Researcher: The target is a bacterial methyltransferase, and the site is a patch of helices and loops rich in arginine and tyrosine. The binder is an antibody Fv.

Target sequence: MPSTYEKIYAVVKKIPYGRVATYGQVAGLAGIPRQARQVGYALNHLTDNDIPWHRVINARGEISGRSNPDYARLQRILLEEEGITFSPDGRTSLTRFLWKP

Starting design: VH: EVKLEESGGGLVQPGGSMKLSCVASGFTGDFFEINWVRQSPEKGLEWVAEISFSGPPAVTYYAESVKGRFTISSDKSKRSVYLQMNNLRAEDTGIYFCSLSDWKGDYWGQGTLVTVSS VL: QAVVTQESALTTSPGETVTLTCRSSTGAVTDDNYPNWVQEKPDHLFTGLIGGTSNRAPGVPARFSGSLIGDKAALTITGAQTDDEAIYFCALLLGSSWVFGGGTKLTVL

Backbone model:
């Protein structure tokens, strides 16, 4: 049986280039909709650079800003390189960019 | 700093009703769970109900002992979660705590006492 | 009715390592039960320590660690301090319900 983190990483790996997913969407697709905070733990604990952690954002279309500021800046750079745009208030359009599996 | 404050407890007769409130301040997260947990000398800590904010709509869960009698709800404009308790029984007596859990912490209030006594 | 069982009391000394355990009547405890650990100090002061097996909450001292050991969830305090004297509860998600253990009273002498 895959661990909770393995289930989460398997979902995050499927988020396409140029798309984003929310923490709640990842939790639902991983079969743990009640445990969305586990997605936050898993991505904060991540040691494997193969996993596109940067494609996970909050339900307001924002990069979660509670961790190391350098990490949030890197995430924004990576998303912008993929063509994802942010408004001056730091939000992206979920209408345009949300992954629709 | 996240702070939770419960209110609304008191003395009530069996079969009566009561509404508890939990007010959160200092919290800025967008995916979290709020739980009601009660403590009594006879049973220790006992989970009562959960409201989960992982995406719209919020989803609720209840302990079997309270299903059909208790309703958890929220009011975002007041930063509040409520526990409506109906048809109260002696075994519902206890100190009721709310807790808020996200990936950055697990915060508890000070509790509010509910006494169900004839 | 599922029961979560903890040691009722443990005694340790400052500087020692102590492990508290959390067992389920329904079977082995796994990550899918999301073991949570909470500390209670006098006057009902609750502090969350672990938010799912090994996920230590920010600000919780590093001497607290969570794990799975055999069929149980475990909270290990490495280098116990006198102010760690408290009651420690675990909670497991069993089916759709959170179930708390009876709590372990930890004495540090």

Modeller: Every structure and outcome here is a prediction about the interface, untested by experiment. H: and L: mark the binder's heavy and light chains, target residues have no prefix, and numbering is sequential along each chain. Each variant is compared with the baseline, the best design so far.

Researcher: What does L:N55Y do in CDR-L2?

Modeller: It ranks lower. The asparagine hydrogen-bonds to Y5 and Q38 and rests against Y41. Tyrosine may disturb that arrangement, but the variant has no reliable pose to show how.

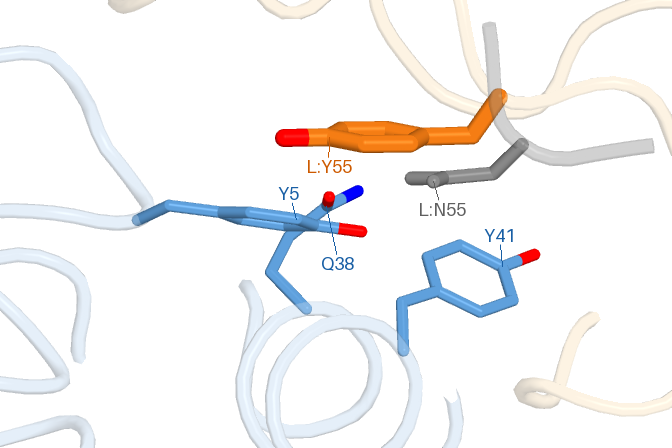
L:N55Y beside Y5, Q38 and Y41, with the old side chain gray, the new one orange and target residues blue. Each close-up shows one of several predicted models, with close polar atoms joined by dashes; the text goes by what most predictions agree on, which may be fewer bonds.

Researcher: And H:S101D, in CDR-H3?

Modeller: A large predicted loss. The serine lies against R37, and with aspartate the complex cannot be placed with confidence. An acid beside arginine sounds attractive, but this spot may lack room for a carboxylate.

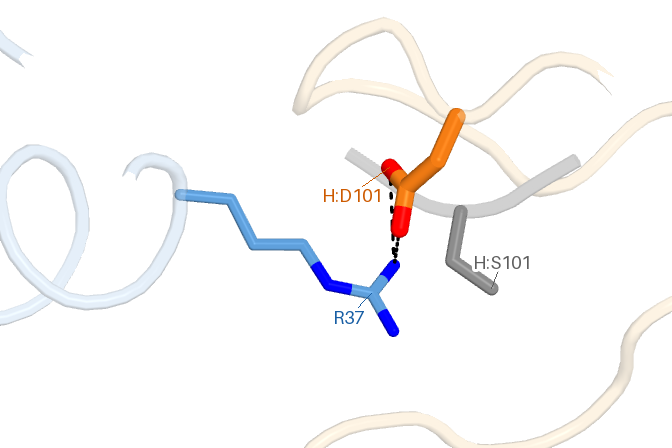
H:S101D with target R37.

Researcher: What about H:K104V, in the same loop?

Modeller: It scores below the baseline. The lysine has no lasting target contact and the variant's pose is uncertain, so contacts do not explain the result.

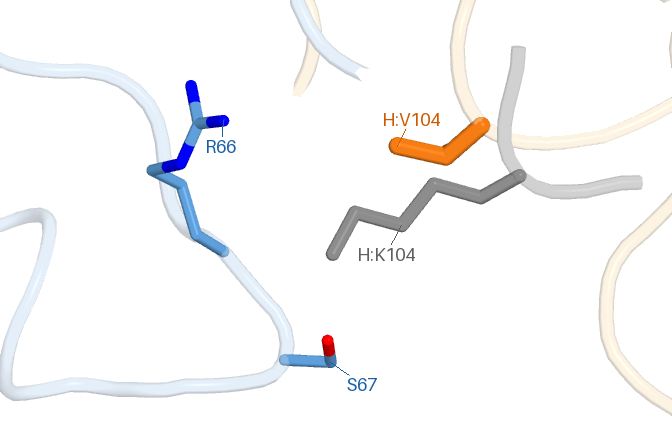
H:K104V with target R66 and S67.

Researcher: Suppose H:W103L, H:K104E and H:G105R come together.

Modeller: Predicted affinity is higher, and all three enter the baseline. The tryptophan lies against R37, G40, Y41 and N44, whereas leucine meets Y23 and R66. H:E104 forms a salt bridge with R66 and a backbone hydrogen bond to Y41. H:R105 grazes R37 and Y41, where glycine has no consistent contact.

Nearby, H:F32 takes over Y23 and A36 from H:F31, and H:D106 gains a salt bridge to R37. The loop seems to match the target's arginines better, though no single substitution can take the credit.

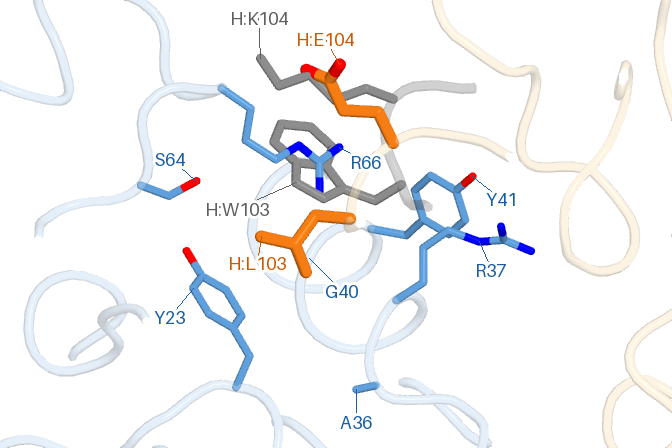
H:W103L and H:K104E among target residues including Y23, R37, Y41 and R66.

Researcher: How do H:E33S, H:L103T and H:E104K fare as a set?

Modeller: They rank far lower, with no dependable pose. The variant replaces H:E33 against R34, the leucine against Y23 and R66, and the glutamate paired with R66. Putting lysine near that arginine could be costly, but the effects cannot be separated.

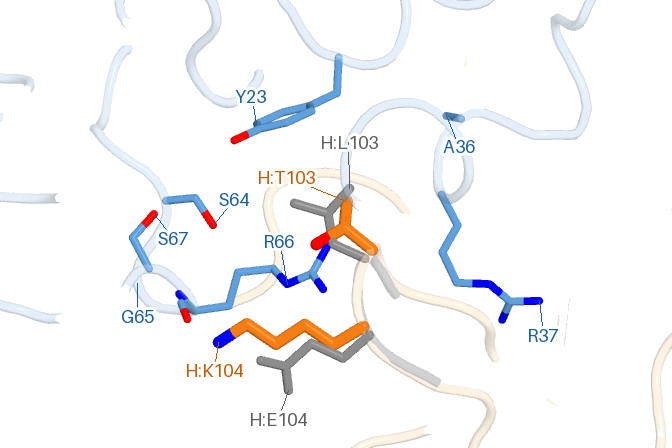
H:L103T and H:E104K laid onto the earlier design's pose, near Y23, A36, R37 and R66.

Researcher: What happens with L:Y34F in CDR-L1?

Modeller: It is superior by the score and is kept. Either ring sits against I32, Q35 and Q38, so the hydroxyl appears dispensable. Elsewhere, H:E33 gains a hydrogen bond to Q35, and H:S54 bonds to the backbone of R34 and A36, suggesting that the heavy chain settles differently.

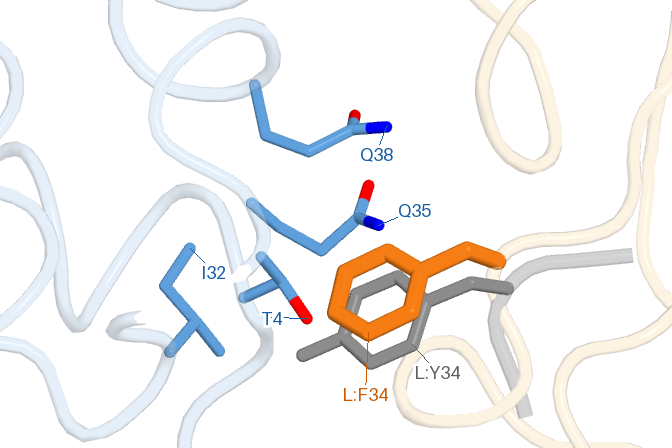
L:Y34F with target T4, I32, Q35 and Q38.

Researcher: And the opposite exchange, H:F32Y in CDR-H1?

Modeller: A predicted gain, also carried forward. The ring stays against Y23 and A36. H:D30 loses its contact with N58 and its hydrogen bond to S64, but also stops sitting close to the negative E62. Relief of that repulsion may contribute.

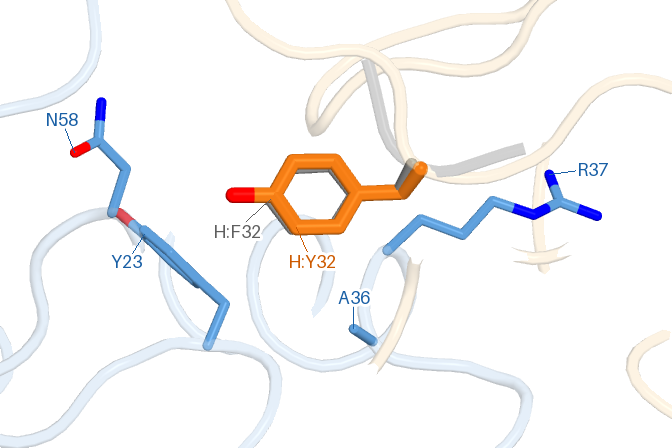
H:F32Y with target Y23, A36, R37 and N58.

Researcher: What does H:P56V do in CDR-H2?

Modeller: It scores far below the baseline. Neither residue holds a target contact here. However, H:E33 loses its salt bridge to R37 and its hydrogen bond to Q35 while picking up R34, and H:D30 gains contacts with N58 and A59. Proline restricts the backbone, so it may act indirectly by shaping the loop.

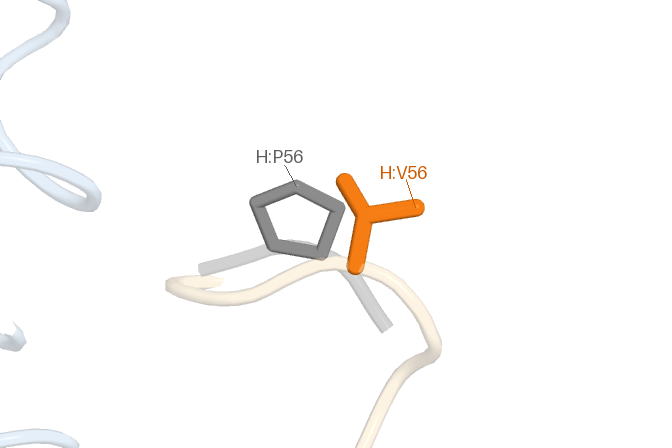
H:P56V, with the old binder laid onto the new pose and no target residue close enough to draw.

Researcher: How about H:S52D, in that loop too?

Modeller: It ranks higher and becomes the baseline. Both side chains only brush R34, but the pose shifts. H:Y32 reaches N58, and H:S54 forms a backbone-to-backbone hydrogen bond with G24. Meanwhile H:E33 lets go of Q35 and R37, and H:D30 approaches E62 again. Negative charge near R34 may help, though these mixed changes leave the cause unclear.

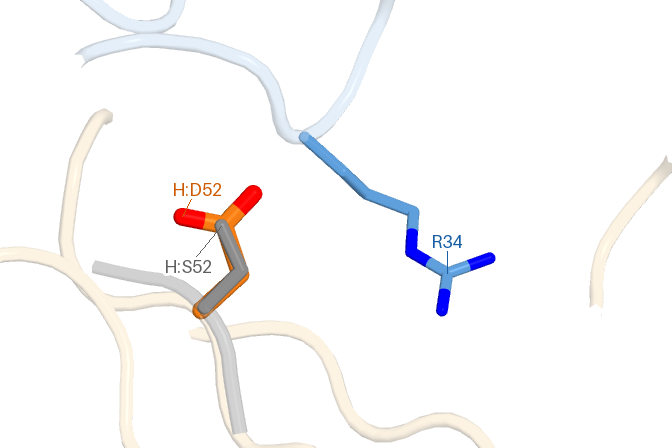
H:S52D near R34, with the old binder laid onto the new pose.

Researcher: Back in CDR-H3, what of H:D102G?

Modeller: Predicted affinity is much lower. The aspartate only skims R37, yet with glycine no trustworthy pose emerges. Added flexibility or lost charge could matter more than that slight contact suggests.

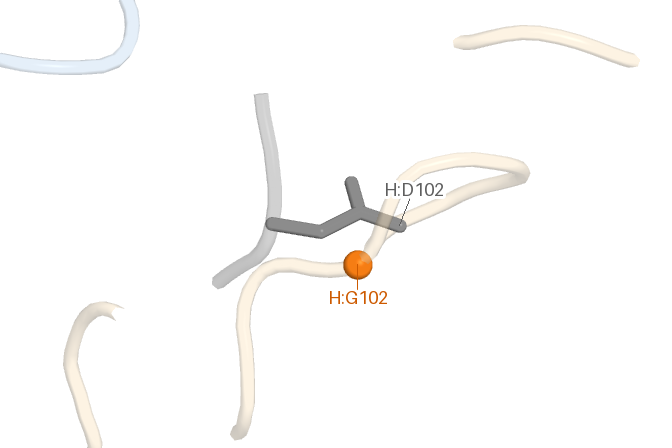
H:D102G laid onto the earlier design's pose, with no target residue close enough to draw.

Researcher: And H:D106S?

Modeller: It is far inferior by the score. The salt bridge to R37 gives way to a glancing touch. H:L103 also leaves A36, and light-chain contacts rearrange. A short, neutral serine probably cannot hold the arginine as a carboxylate does.

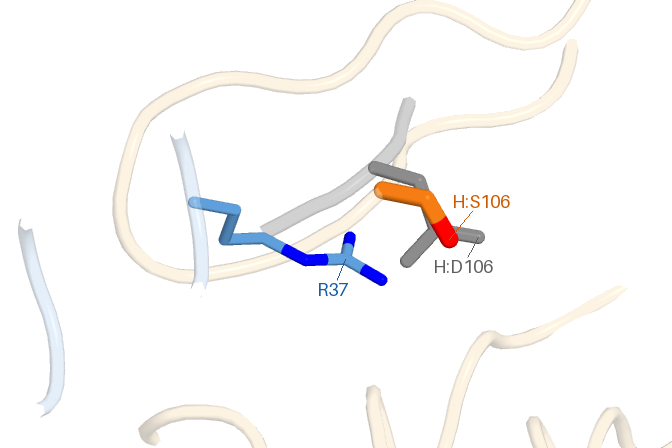
H:D106S with target R37.

Researcher: What does H:D102E give?

Modeller: A large predicted loss. The longer acid trades a faint contact with R37 for a salt bridge to R66, while H:P56 loses its contact with A59 and L:D31 its backbone hydrogen bond to Q38. Charge alone is not enough here. Since glycine also fares badly, aspartate's particular geometry may support the loop.

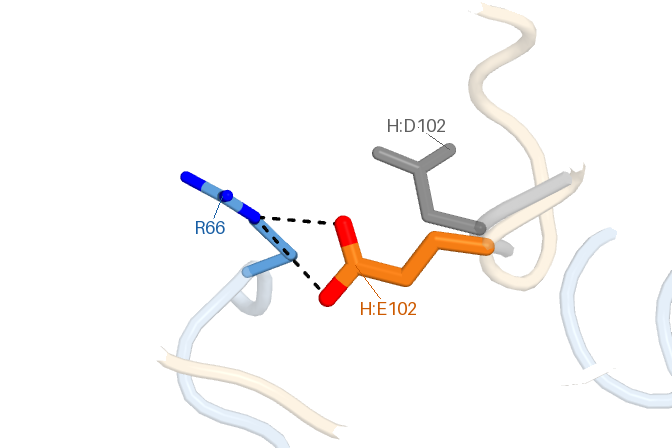
H:D102E with target R66.

Researcher: How does H:D52Y compare?

Modeller: It ranks much lower. Where aspartate hardly meets R34, tyrosine presses against P33, R34 and A36 and hydrogen-bonds to the backbone of P33 and A36. However, H:Y32 loses N58, H:S54 loses G24, and H:P56 loses A59. The bulky ring may win local contacts at the expense of the wider fit.

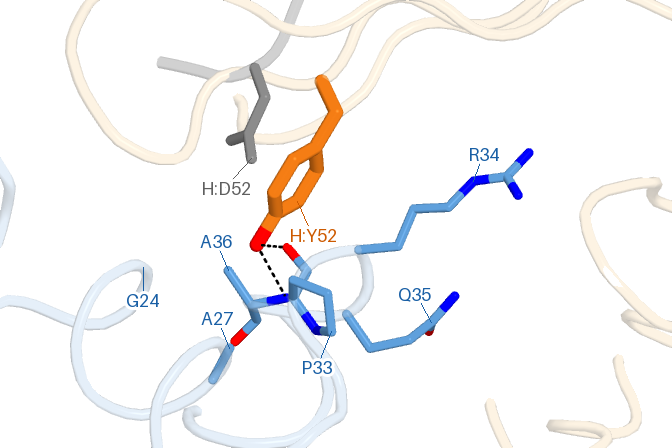
H:D52Y among target residues including G24, P33, R34 and A36.

Researcher: What about L:N55F?

Modeller: It scores about level, so the baseline keeps asparagine. Phenylalanine gives up the hydrogen bond to Y5 and nestles against Y5, Y41, A42 and H45. The pose shifts, restoring the H:E33 salt bridge to R37 but losing heavy-chain contacts with N58, G24 and A59. These changes may cancel out. A ring evidently can fit, so tyrosine's earlier loss may stem from its hydroxyl.

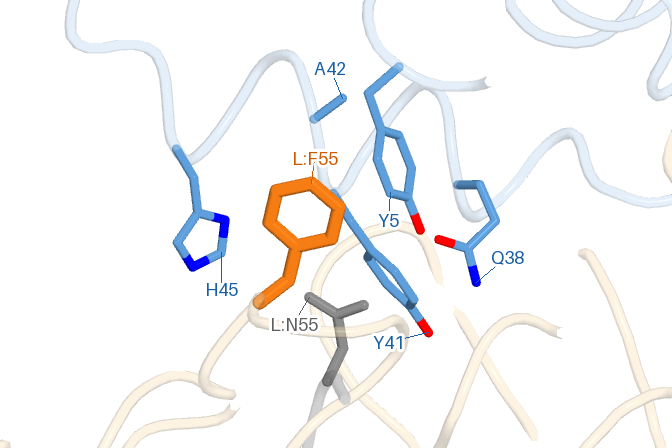
L:N55F with target Y5, Q38, Y41, A42 and H45.

Researcher: And H:D52V, H:S54L and L:F34L together?

Modeller: Predicted affinity is far lower, and the binding pose is unresolved. The variant removes the acid near R34, enlarges the residue whose backbone bonds to G24, and takes away the ring lying against Q35, R37, Q38 and Y41. Any of these could be responsible.

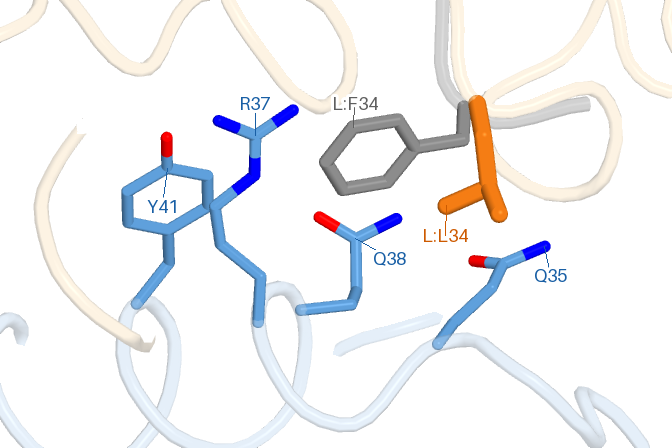
L:F34L laid onto the earlier design's pose, with Q35, R37, Q38 and Y41.

Researcher: Which design comes out best overall?

Modeller: The one carrying H:F32Y, H:S52D, H:W103L, H:K104E, H:G105R and L:Y34F. It ranks far higher than the start, and its interface is confidently predicted.

Final design: VH: EVKLEESGGGLVQPGGSMKLSCVASGFTGDFYEINWVRQSPEKGLEWVAEIDFSGPPAVTYYAESVKGRFTISSDKSKRSVYLQMNNLRAEDTGIYFCSLSDLERDYWGQGTLVTVSS VL: QAVVTQESALTTSPGETVTLTCRSSTGAVTDDNFPNWVQEKPDHLFTGLIGGTSNRAPGVPARFSGSLIGDKAALTITGAQTDDEAIYFCALLLGSSWVFGGGTKLTVL

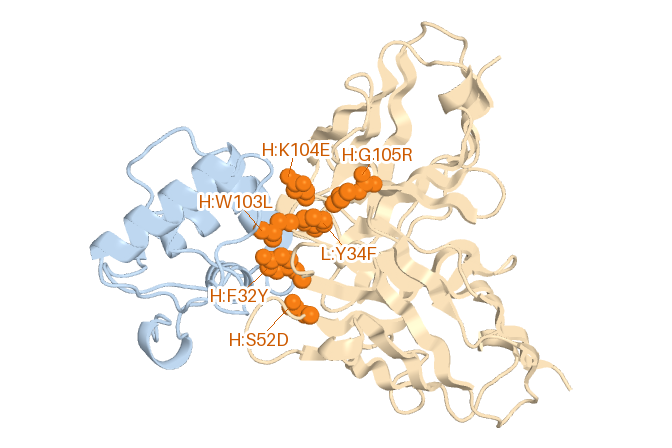
The whole final complex, with the target pale blue, the binder pale orange and side chains that differ from the start as orange spheres.

Researcher: So what does this target want from a binder?

Modeller: The predictions favor well-placed acids facing its basic residues. H:D106 pairs with R37, H:E50 with R34 and L:D32 with K7, though only the first is tested by substitution. Aspartate is also preferred at H:52, near R34.

They favor aromatic packing too, with H:Y32 against Y23, A36 and N58 and hydrogen-bonded to S64, and L:F34 against Q35, R37, Q38 and Y41. In CDR-H3, H:L103, H:E104 and H:R105 are favored as a group, with the leucine against Y23 and A36 and the others bonding through their backbones to Y41 and R37. L:55 accepts asparagine or phenylalanine.

The predictions argue against replacing H:P56, H:D102 or H:D106, and against aspartate at H:101, valine at H:104 or tyrosine at H:52 or L:55. An added salt bridge or extra packing can accompany lower predicted affinity, so each substitution needs judging across the whole interface.